The target is a beta-xylanase from Agaricomycetes fungi, an enzyme that cleaves the plant polysaccharide xylan. Its site spans several helices and neighbouring loops, mixing hydrophobic side chains with acidic ones.

Target sequence: MSSWFAFSFLLGNALTAWASPLARQLPTSPFETLRAAAAPRYFGAALGVPHLLNFTHDPLFDVTAVLQFNGATPENEMKWAYIEPERNQFNFTGGDIVAAFSAANDYVLRGHNLVWYQELAPWVETLTGEDLWNATVNHITTVMTHYKESFNIYAWDVVNEAFNDNGTYRENVWYTQLGPDYIPNAYAVARSVNTPSKLYINDYNTEGINNKSDALLAVVQSMKAHNLVDGVGFQCHFFVGELPPDLEQNFARFVAAGVEIAVTELDIRMNLPPSQADIEQQARDYATVVNACKAQGAACVGITTWGITDLYSWIPSTYPGEGYALLFDDNYVPHPAFNATIQALLA

Starting minibinder, 86 residues: MTREEIMDMIFDLKERTQGLGEEERRELYAEFVERILEDEDDEEIFLELISEFIRRDRSDFYTELFAAYREVKEARYEGRRRRRRR

Predicted complex (target, then binder):
Amino acid sequence: MSSWFAFSFLLGNALTAWASPLARQLPTSPFETLRAAAAPRYFGAALGVPHLLNFTHDPLFDVTAVLQFNGATPENEMKWAYIEPERNQFNFTGGDIVAAFSAANDYVLRGHNLVWYQELAPWVETLTGEDLWNATVNHITTVMTHYKESFNIYAWDVVNEAFNDNGTYRENVWYTQLGPDYIPNAYAVARSVNTPSKLYINDYNTEGINNKSDALLAVVQSMKAHNLVDGVGFQCHFFVGELPPDLEQNFARFVAAGVEIAVTELDIRMNLPPSQADIEQQARDYATVVNACKAQGAACVGITTWGITDLYSWIPSTYPGEGYALLFDDNYVPHPAFNATIQALLA
Amino acid sequence: MTREEIMDMIFDLKERTQGLGEEERRELYAEFVERILEDEDDEEIFLELISEFIRRDRSDFYTELFAAYREVKEARYEGRRRRRRR
Repeated sequence: MSSWFAFSFLLGNALTAWASPLARQLPTSPFETLRAAAAPRYFGAALGVPHLLNFTHDPLFDVTAVLQFNGATPENEMKWAYIEPERNQFNFTGGDIVAAFSAANDYVLRGHNLVWYQELAPWVETLTGEDLWNATVNHITTVMTHYKESFNIYAWDVVNEAFNDNGTYRENVWYTQLGPDYIPNAYAVARSVNTPSKLYINDYNTEGINNKSDALLAVVQSMKAHNLVDGVGFQCHFFVGELPPDLEQNFARFVAAGVEIAVTELDIRMNLPPSQADIEQQARDYATVVNACKAQGAACVGITTWGITDLYSWIPSTYPGEGYALLFDDNYVPHPAFNATIQALLA
Repeated sequence: MTREEIMDMIFDLKERTQGLGEEERRELYAEFVERILEDEDDEEIFLELISEFIRRDRSDFYTELFAAYREVKEARYEGRRRRRRR
């Protein structure tokens, strides 16, 4: 039964935590958290409302969120299909839950996202020309105004995933109906709402120097010249051992264009069952991402992982046979990558 | 406060709430949480302890205590939000 040492949780009621007096000498700096180690940058996680509200069955989601993180991105609840499921009928319930949780816990909140071809309400895809544009203006304006008045959004992902891997524009409904100017025009609309939020453009496969990141950089430079964009989000969905070798150099190119950057959706997946070699490589890869951000000084404002626990990660359903991608396992036990991340943040 | 002092307070609270009705427990939880929130270091220690306790022992007490923590944090935010609304 309990002594101070039995506080490592071999407890029943008869094992009360009576430690010897000598065992009560506690370290002065015992525990490092992601949020503390990252300061003054934020360290965030994607948060889903179903998990935030499932406290009676899984209390460790909220506990781990509050203990380890100080940034949030709604996993789904601010996407078009969730927020405007029918034209001009807005449902802010889910987004407001994430925003309230963030405000109560002094989180940096990222709004994600306003214009994206996935998770799009089907009625949008039936619109053409000016009608599509008017619906888009109404969506951006209404959503940003709601959060301007009620909560504090640090940054909005205004346009998400605008490019193909070869550097051409993705042929989504906005591109097809309106042409490539839909991008800067969306930022002009977002700017006109006049909120304190930073305006981000967010994408994947843009973390290294390639045709896609070159195309993104050109659009970012053009929009920055007209004061339309403030930041670039690098999703950082990686497979273990396959980080771009020029990650830091590419981040520096965007910072040189006059924008801030963030790592917005970090996870580093591997084949299951995990091998020791892959686990060790993942730890190095997480540290590499952290170091690439830190190399940009204050211009890299934060790092967000796409979830807290492997239990709820999108990876296993999206990439069958892969997983182990986040910093905490199904039981909220930190992976070796957690310690590597902490050490890189503190260095 | 030290980690051991906060741990002792949590165990004392557990003993004091045994056999009480829900409303009486919630009152004691709220008093404890308000005290912990007076100092950011104490809050951090509490979160470390409650995380470990819940992981190792899913008893209703630790879950209820953390639920009270969430309620107090939300109430403090709502108070700030109402004062800032214009």

All structures are modelled and all binding effects predicted, not measured. Initially, binder helix 3 lies against target Phe31, Leu60 and Leu67, helix 4 runs from target Phe55 to Phe151, and helix 1 reaches target Leu26. Each variant edits the working design, meaning the best binder so far. Residues are the binder's unless marked as the target's.

Under Arg3→Phe and Arg70→Glu, the interface is predicted to become stronger, and both edits are kept. In helix 1, Phe3 trades the arginine's contact with target Leu26 for the target's Pro27–Ser29 loop. In helix 4, Glu70 replaces a salt bridge to target Asp62 with a pairing of like charges. That looks unfavourable, so the ring may supply the gain, but the edits come together and the binder also shifts.

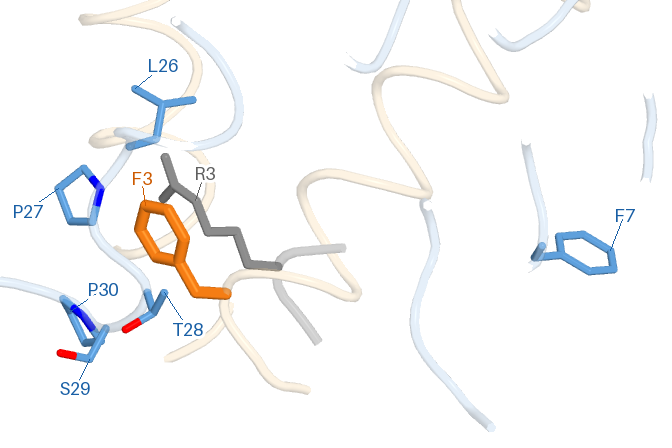
Arg3→Phe beside target Leu26 to Pro30, with the old side chain gray, the new one orange and target residues blue. The close-ups each come from a single predicted structure, whose polar contacts are dashed; only those that persist from model to model count as bonds in the text.

The predicted effect of Thr63→Tyr and Arg85→Leu on binding is a reduction, so neither is kept. Both sit in helix 4. Tyr63 meets target Phe55 and Pro59 just as threonine does, while Leu85 gives up a faint contact with target Glu149. The binder moves, perhaps to accommodate a ring that adds bulk without finding new partners.

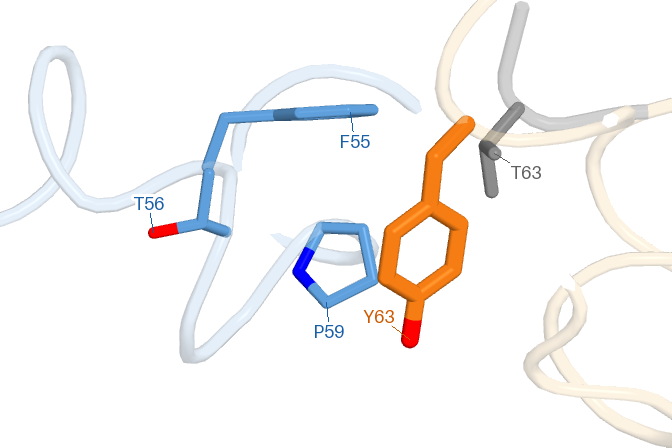
Thr63→Tyr beside target Phe55 and Pro59.

When introduced into helix 4, Glu74→Arg and Tyr77→Trp improve predicted binding, and both join the working design. Trp77 retains the tyrosine's contacts with target Ala103 and Ala104 and adds target Ala100 and Phe151. Alanines leave a shallow hydrophobic surface that a broad indole can cover, which plausibly explains the gain. Arg74 remains peripheral, though its charge may contribute.

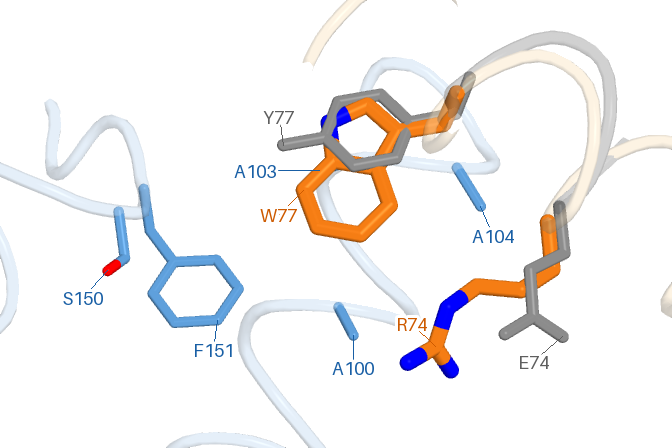
Tyr77→Trp and Glu74→Arg near target Ala100, Ala104 and Phe151.

Under Glu4→Ile, Trp77→Met and Arg81→Gln, the modelled interface becomes much weaker, and the variant is dropped. Position 4 makes no lasting contact either way. Met77 keeps the target's alanines but loses target Phe151. Although Gln81 reaches that ring and hydrogen-bonds to the backbone of target Ser150, this apparently cannot replace a rigid aromatic face at 77.

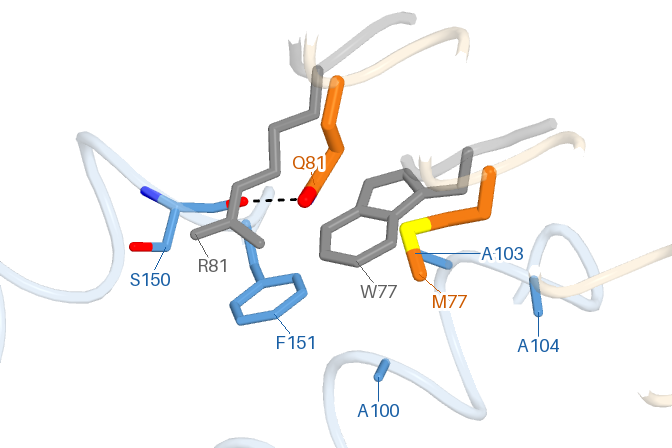
Trp77→Met and Arg81→Gln near target Ala103, Ser150 and Phe151.

Judged against the working design, the computed effect of Met7→Phe and Ala67→Val is neutral, and neither is adopted. Phe7 in helix 1 adds target Arg24 to an existing contact with target Leu26, and Val67 in helix 4 still rests on target Phe55. Extra hydrophobic bulk here seems merely tolerated.

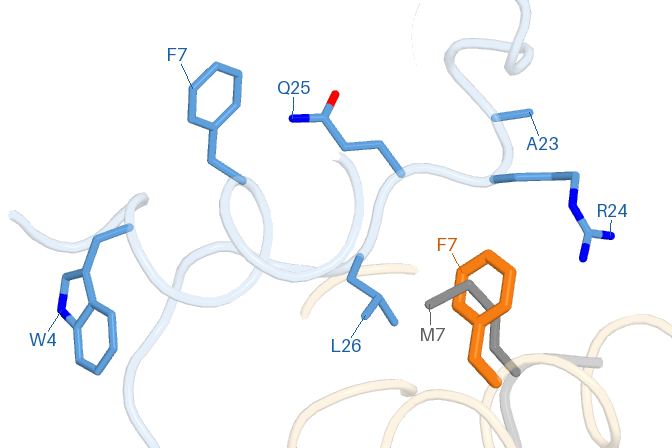
Met7→Phe beside target Arg24 and Leu26.

Introduced alone, Phe3→Trp has no appreciable effect on predicted binding, so Phe3 stays. In this comparison phenylalanine rests on target Pro30, whereas tryptophan lies along target Pro27 to Ser29 and hydrogen-bonds to the backbone of that Pro27. The two ways of holding the loop appear about equivalent.

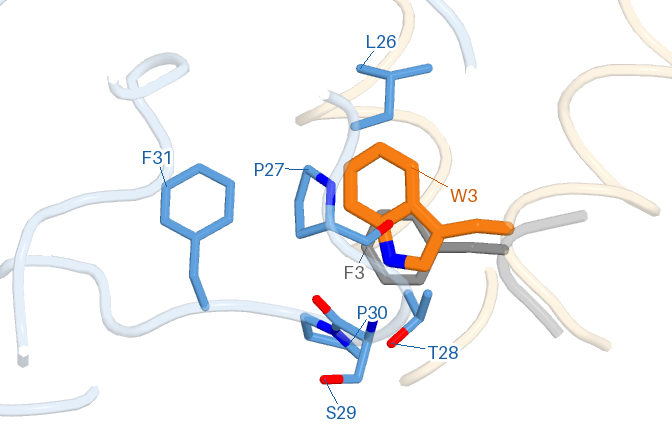
Phe3→Trp along target Leu26 to Phe31.

Under Phe66→Trp, the interface is expected to weaken, and Phe66 is retained. Either ring, projecting from helix 4, meets target Phe55, Asp62, Val63 and Val66, but with tryptophan the nearby Glu70 loses touch with target Phe55. Phenylalanine probably fills this space already, leaving a larger ring to crowd its neighbours.

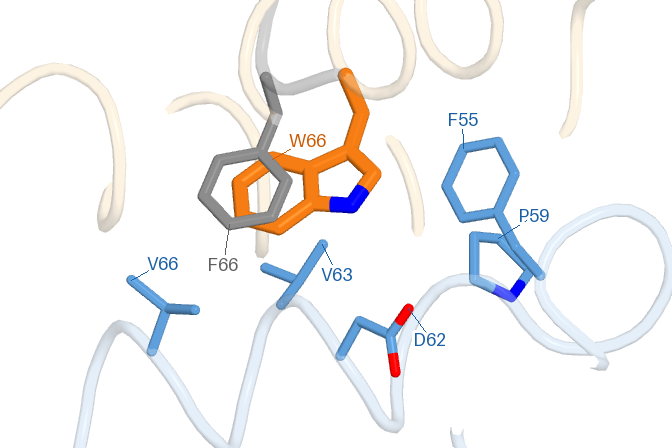
Phe66→Trp among target Phe55, Asp62, Val63 and Val66.

The effect of Phe53→Trp, Ile54→Arg and Arg55→Tyr on predicted binding is a large reduction, and all are discarded. This helix 3 variant cannot be placed reliably on the target, so its contacts are unknown. In the working design, Ile54 sits against target Pro59 and Leu60, and Arg55 hydrogen-bonds to the backbone of target Tyr332. Putting a charge on that hydrophobic patch is one possible cause, and losing the bond is another.

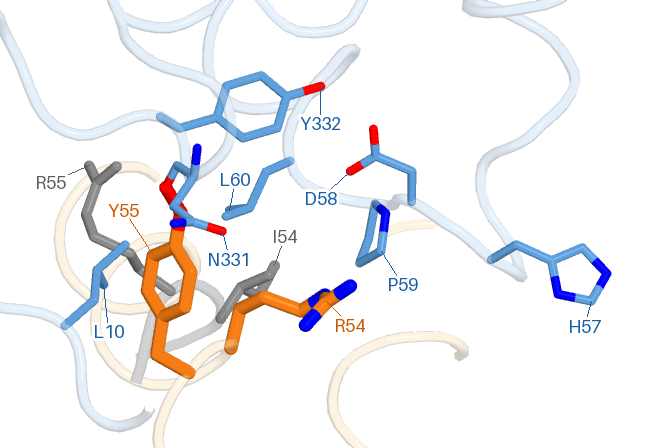
Arg55→Tyr and Ile54→Arg with target Pro59, Leu60 and Tyr332.

When made in helix 3, Glu44→Lys and Glu52→Gly impair predicted binding and are not kept. Glu44 grazes target Pro30, Thr33 and Leu67, Glu52 grazes target Leu26, and neither replacement holds a contact. Such small losses explain little, although glycine's flexibility may also loosen the helix.

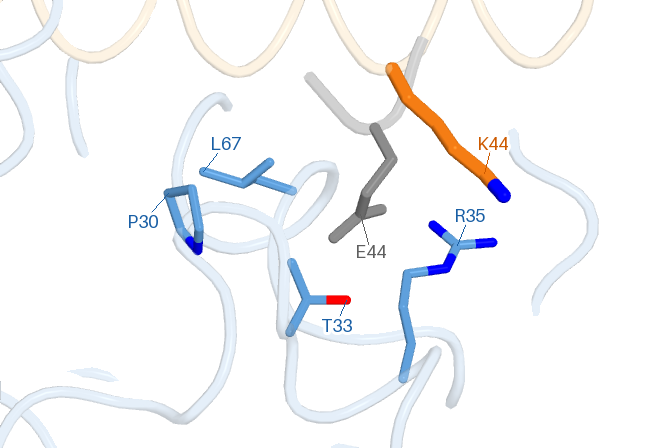
Glu44→Lys near target Pro30, Thr33 and Leu67.

Under Arg74→Pro, the interface is predicted to become far weaker, so Arg74 stays. The arginine only brushes target Ala100 and Ala104, yet the proline variant has no dependable bound arrangement. Proline lacks the amide hydrogen that a helix needs, so it likely distorts helix 4 between Phe66 and Trp77.

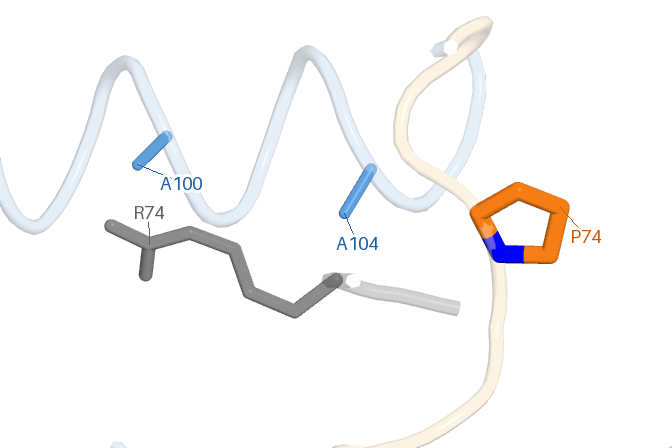
Arg74→Pro, laid onto the working design's pose, near target Ala100 and Ala104.

The computed effect of Glu52→Lys, Tyr69→His and Arg80→Gln on binding is a large reduction, leaving the working design unchanged. In helix 4, Tyr69 leans on target Val66, which the smaller, more polar histidine scarcely reaches. Position 52 loses its light contact with target Leu26, and position 80 those with target Ala103 and Asp106. The binder shifts, and a new hydrogen bond from Glu70 to target Asn105 seems insufficient compensation.

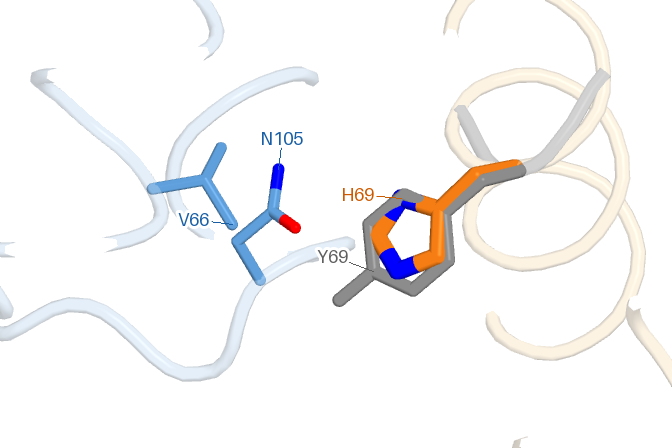
Tyr69→His beside target Val66 and Asn105.

Introduced together, Glu4→Asp and Arg56→Asn leave predicted binding about the same and are set aside. Position 4 remains off the interface, and Asn56 in helix 3 sheds the arginine's glancing contacts with target Leu22, Gln25 and Leu26. These seem to matter little in this design, even though the binder repositions.

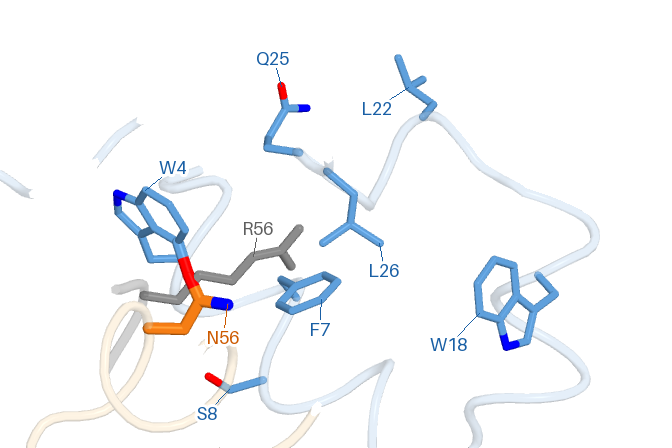
Arg56→Asn near target Leu22, Gln25 and Leu26.

Under Glu48→Gln, the modelled interface becomes stronger, and the edit is carried forward. This helix 3 residue keeps its contact with target Pro30 and now also lies against target Phe31, hydrogen-bonding to its backbone. Glutamine is similar in size to glutamate, but it is neutral and can donate a hydrogen bond, which probably suits a partly buried spot beside this loop.

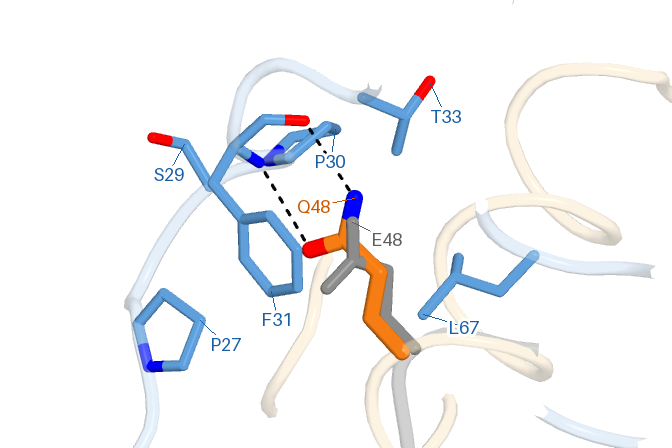
Glu48→Gln beside target Pro30 and Phe31.

The predicted effect of Phe3→Trp, Ser51→Tyr and Asp57→Glu is an improvement in binding, and all three enter the working design. In helix 3, Ser51 hardly reaches the target, whereas Tyr51 fits against target Phe31, Val63 and Leu67 and hydrogen-bonds to the backbone of target Tyr332. Trp3 again bonds to the backbone of target Pro27, and Glu57, in a loop, just skims target Leu22. Since Phe3→Trp alone is neutral in an earlier design, tyrosine filling a hydrophobic gap is the likeliest explanation, though no variant isolates it.

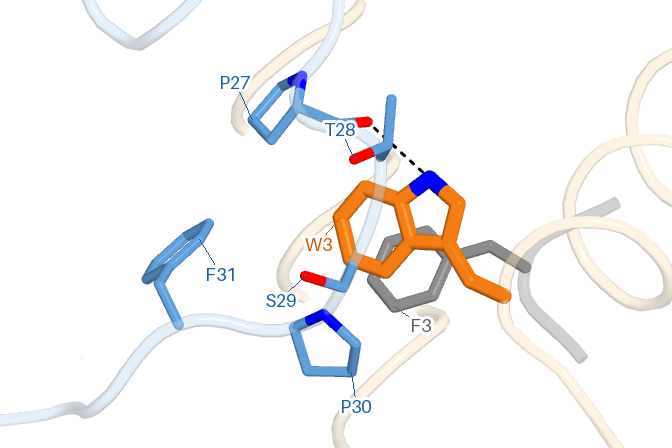
Phe3→Trp along target Pro27 to Phe31.

When added to this binder, Gln18→Lys and Arg82→Gln have essentially no effect on expected binding and are not adopted. Position 18 lies in a loop and position 82 near the end of helix 4. Neither engages the target consistently before or after, which fits the result.

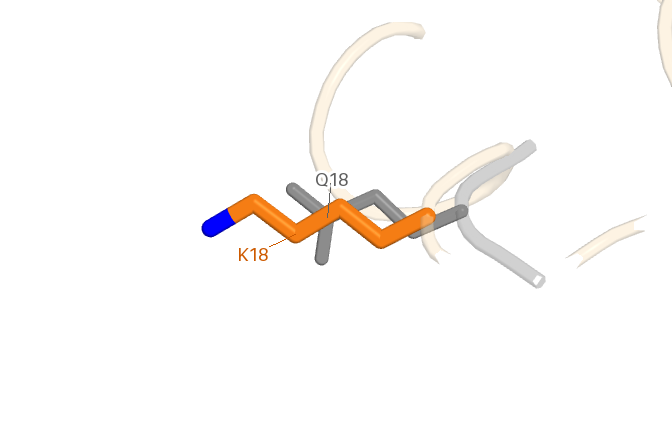
Gln18→Lys, with no target residue close enough to draw.

Under Ser59→Lys, Thr63→Ile and Glu70→Leu, the predicted interface becomes neither stronger nor weaker, so the working design stands. Loop position 59 stays clear of the target, while Ile63 adds target Pro59. Leu70 removes the like charge beside target Asp62 and gains target Phe55 and Phe101. However, Tyr69 comes away from target Val66, so gains and losses may cancel.

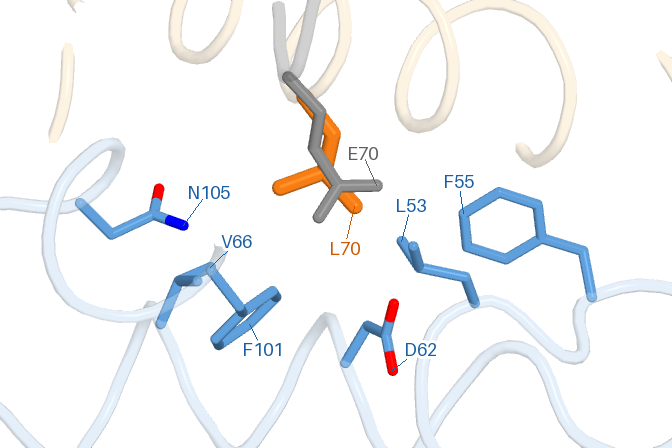
Glu70→Leu among target Phe55, Asp62 and Phe101.

The best design overall carries Arg3→Trp, Glu48→Gln, Ser51→Tyr, Asp57→Glu, Arg70→Glu, Glu74→Arg and Tyr77→Trp. It is predicted to bind far better than the start, with a confidently modelled interface.

Final sequence: MTWEEIMDMIFDLKERTQGLGEEERRELYAEFVERILEDEDDEEIFLQLIYEFIRRERSDFYTELFAAYEEVKRARWEGRRRRRRR

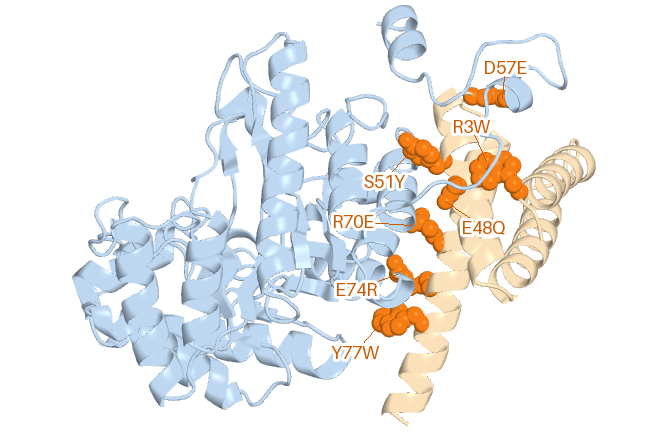
The final complex, with the target pale blue, the binder pale orange and side chains that differ from the start as orange spheres.

Against this target, the predictions favor aromatic side chains sized to each hydrophobic patch, supported by hydrogen bonds to the target's backbone. Position 3 takes phenylalanine or tryptophan along the target's Pro27–Pro30 loop. Helix 3 does best with neutral Gln48 at target Phe31, the only gain traced to a single edit, and probably with Tyr51 reaching target Val63 and Tyr332, hydrophobic Ile54 on target Pro59 and Leu60, and Arg55 alongside. Helix 4 favors phenylalanine over tryptophan at 66 and, judging from combined edits, tyrosine at 69 and a broad tryptophan at 77. In the final model, Arg80 adds a salt bridge to target Asp106.

The predictions argue against proline within helix 4 and, less certainly, against glycine in helix 3, a charge at 54, tyrosine at 63 and smaller side chains at 69 or 77. They offer little reward for editing positions 18 and 82, or for adding hydrophobic bulk at 7 and 67.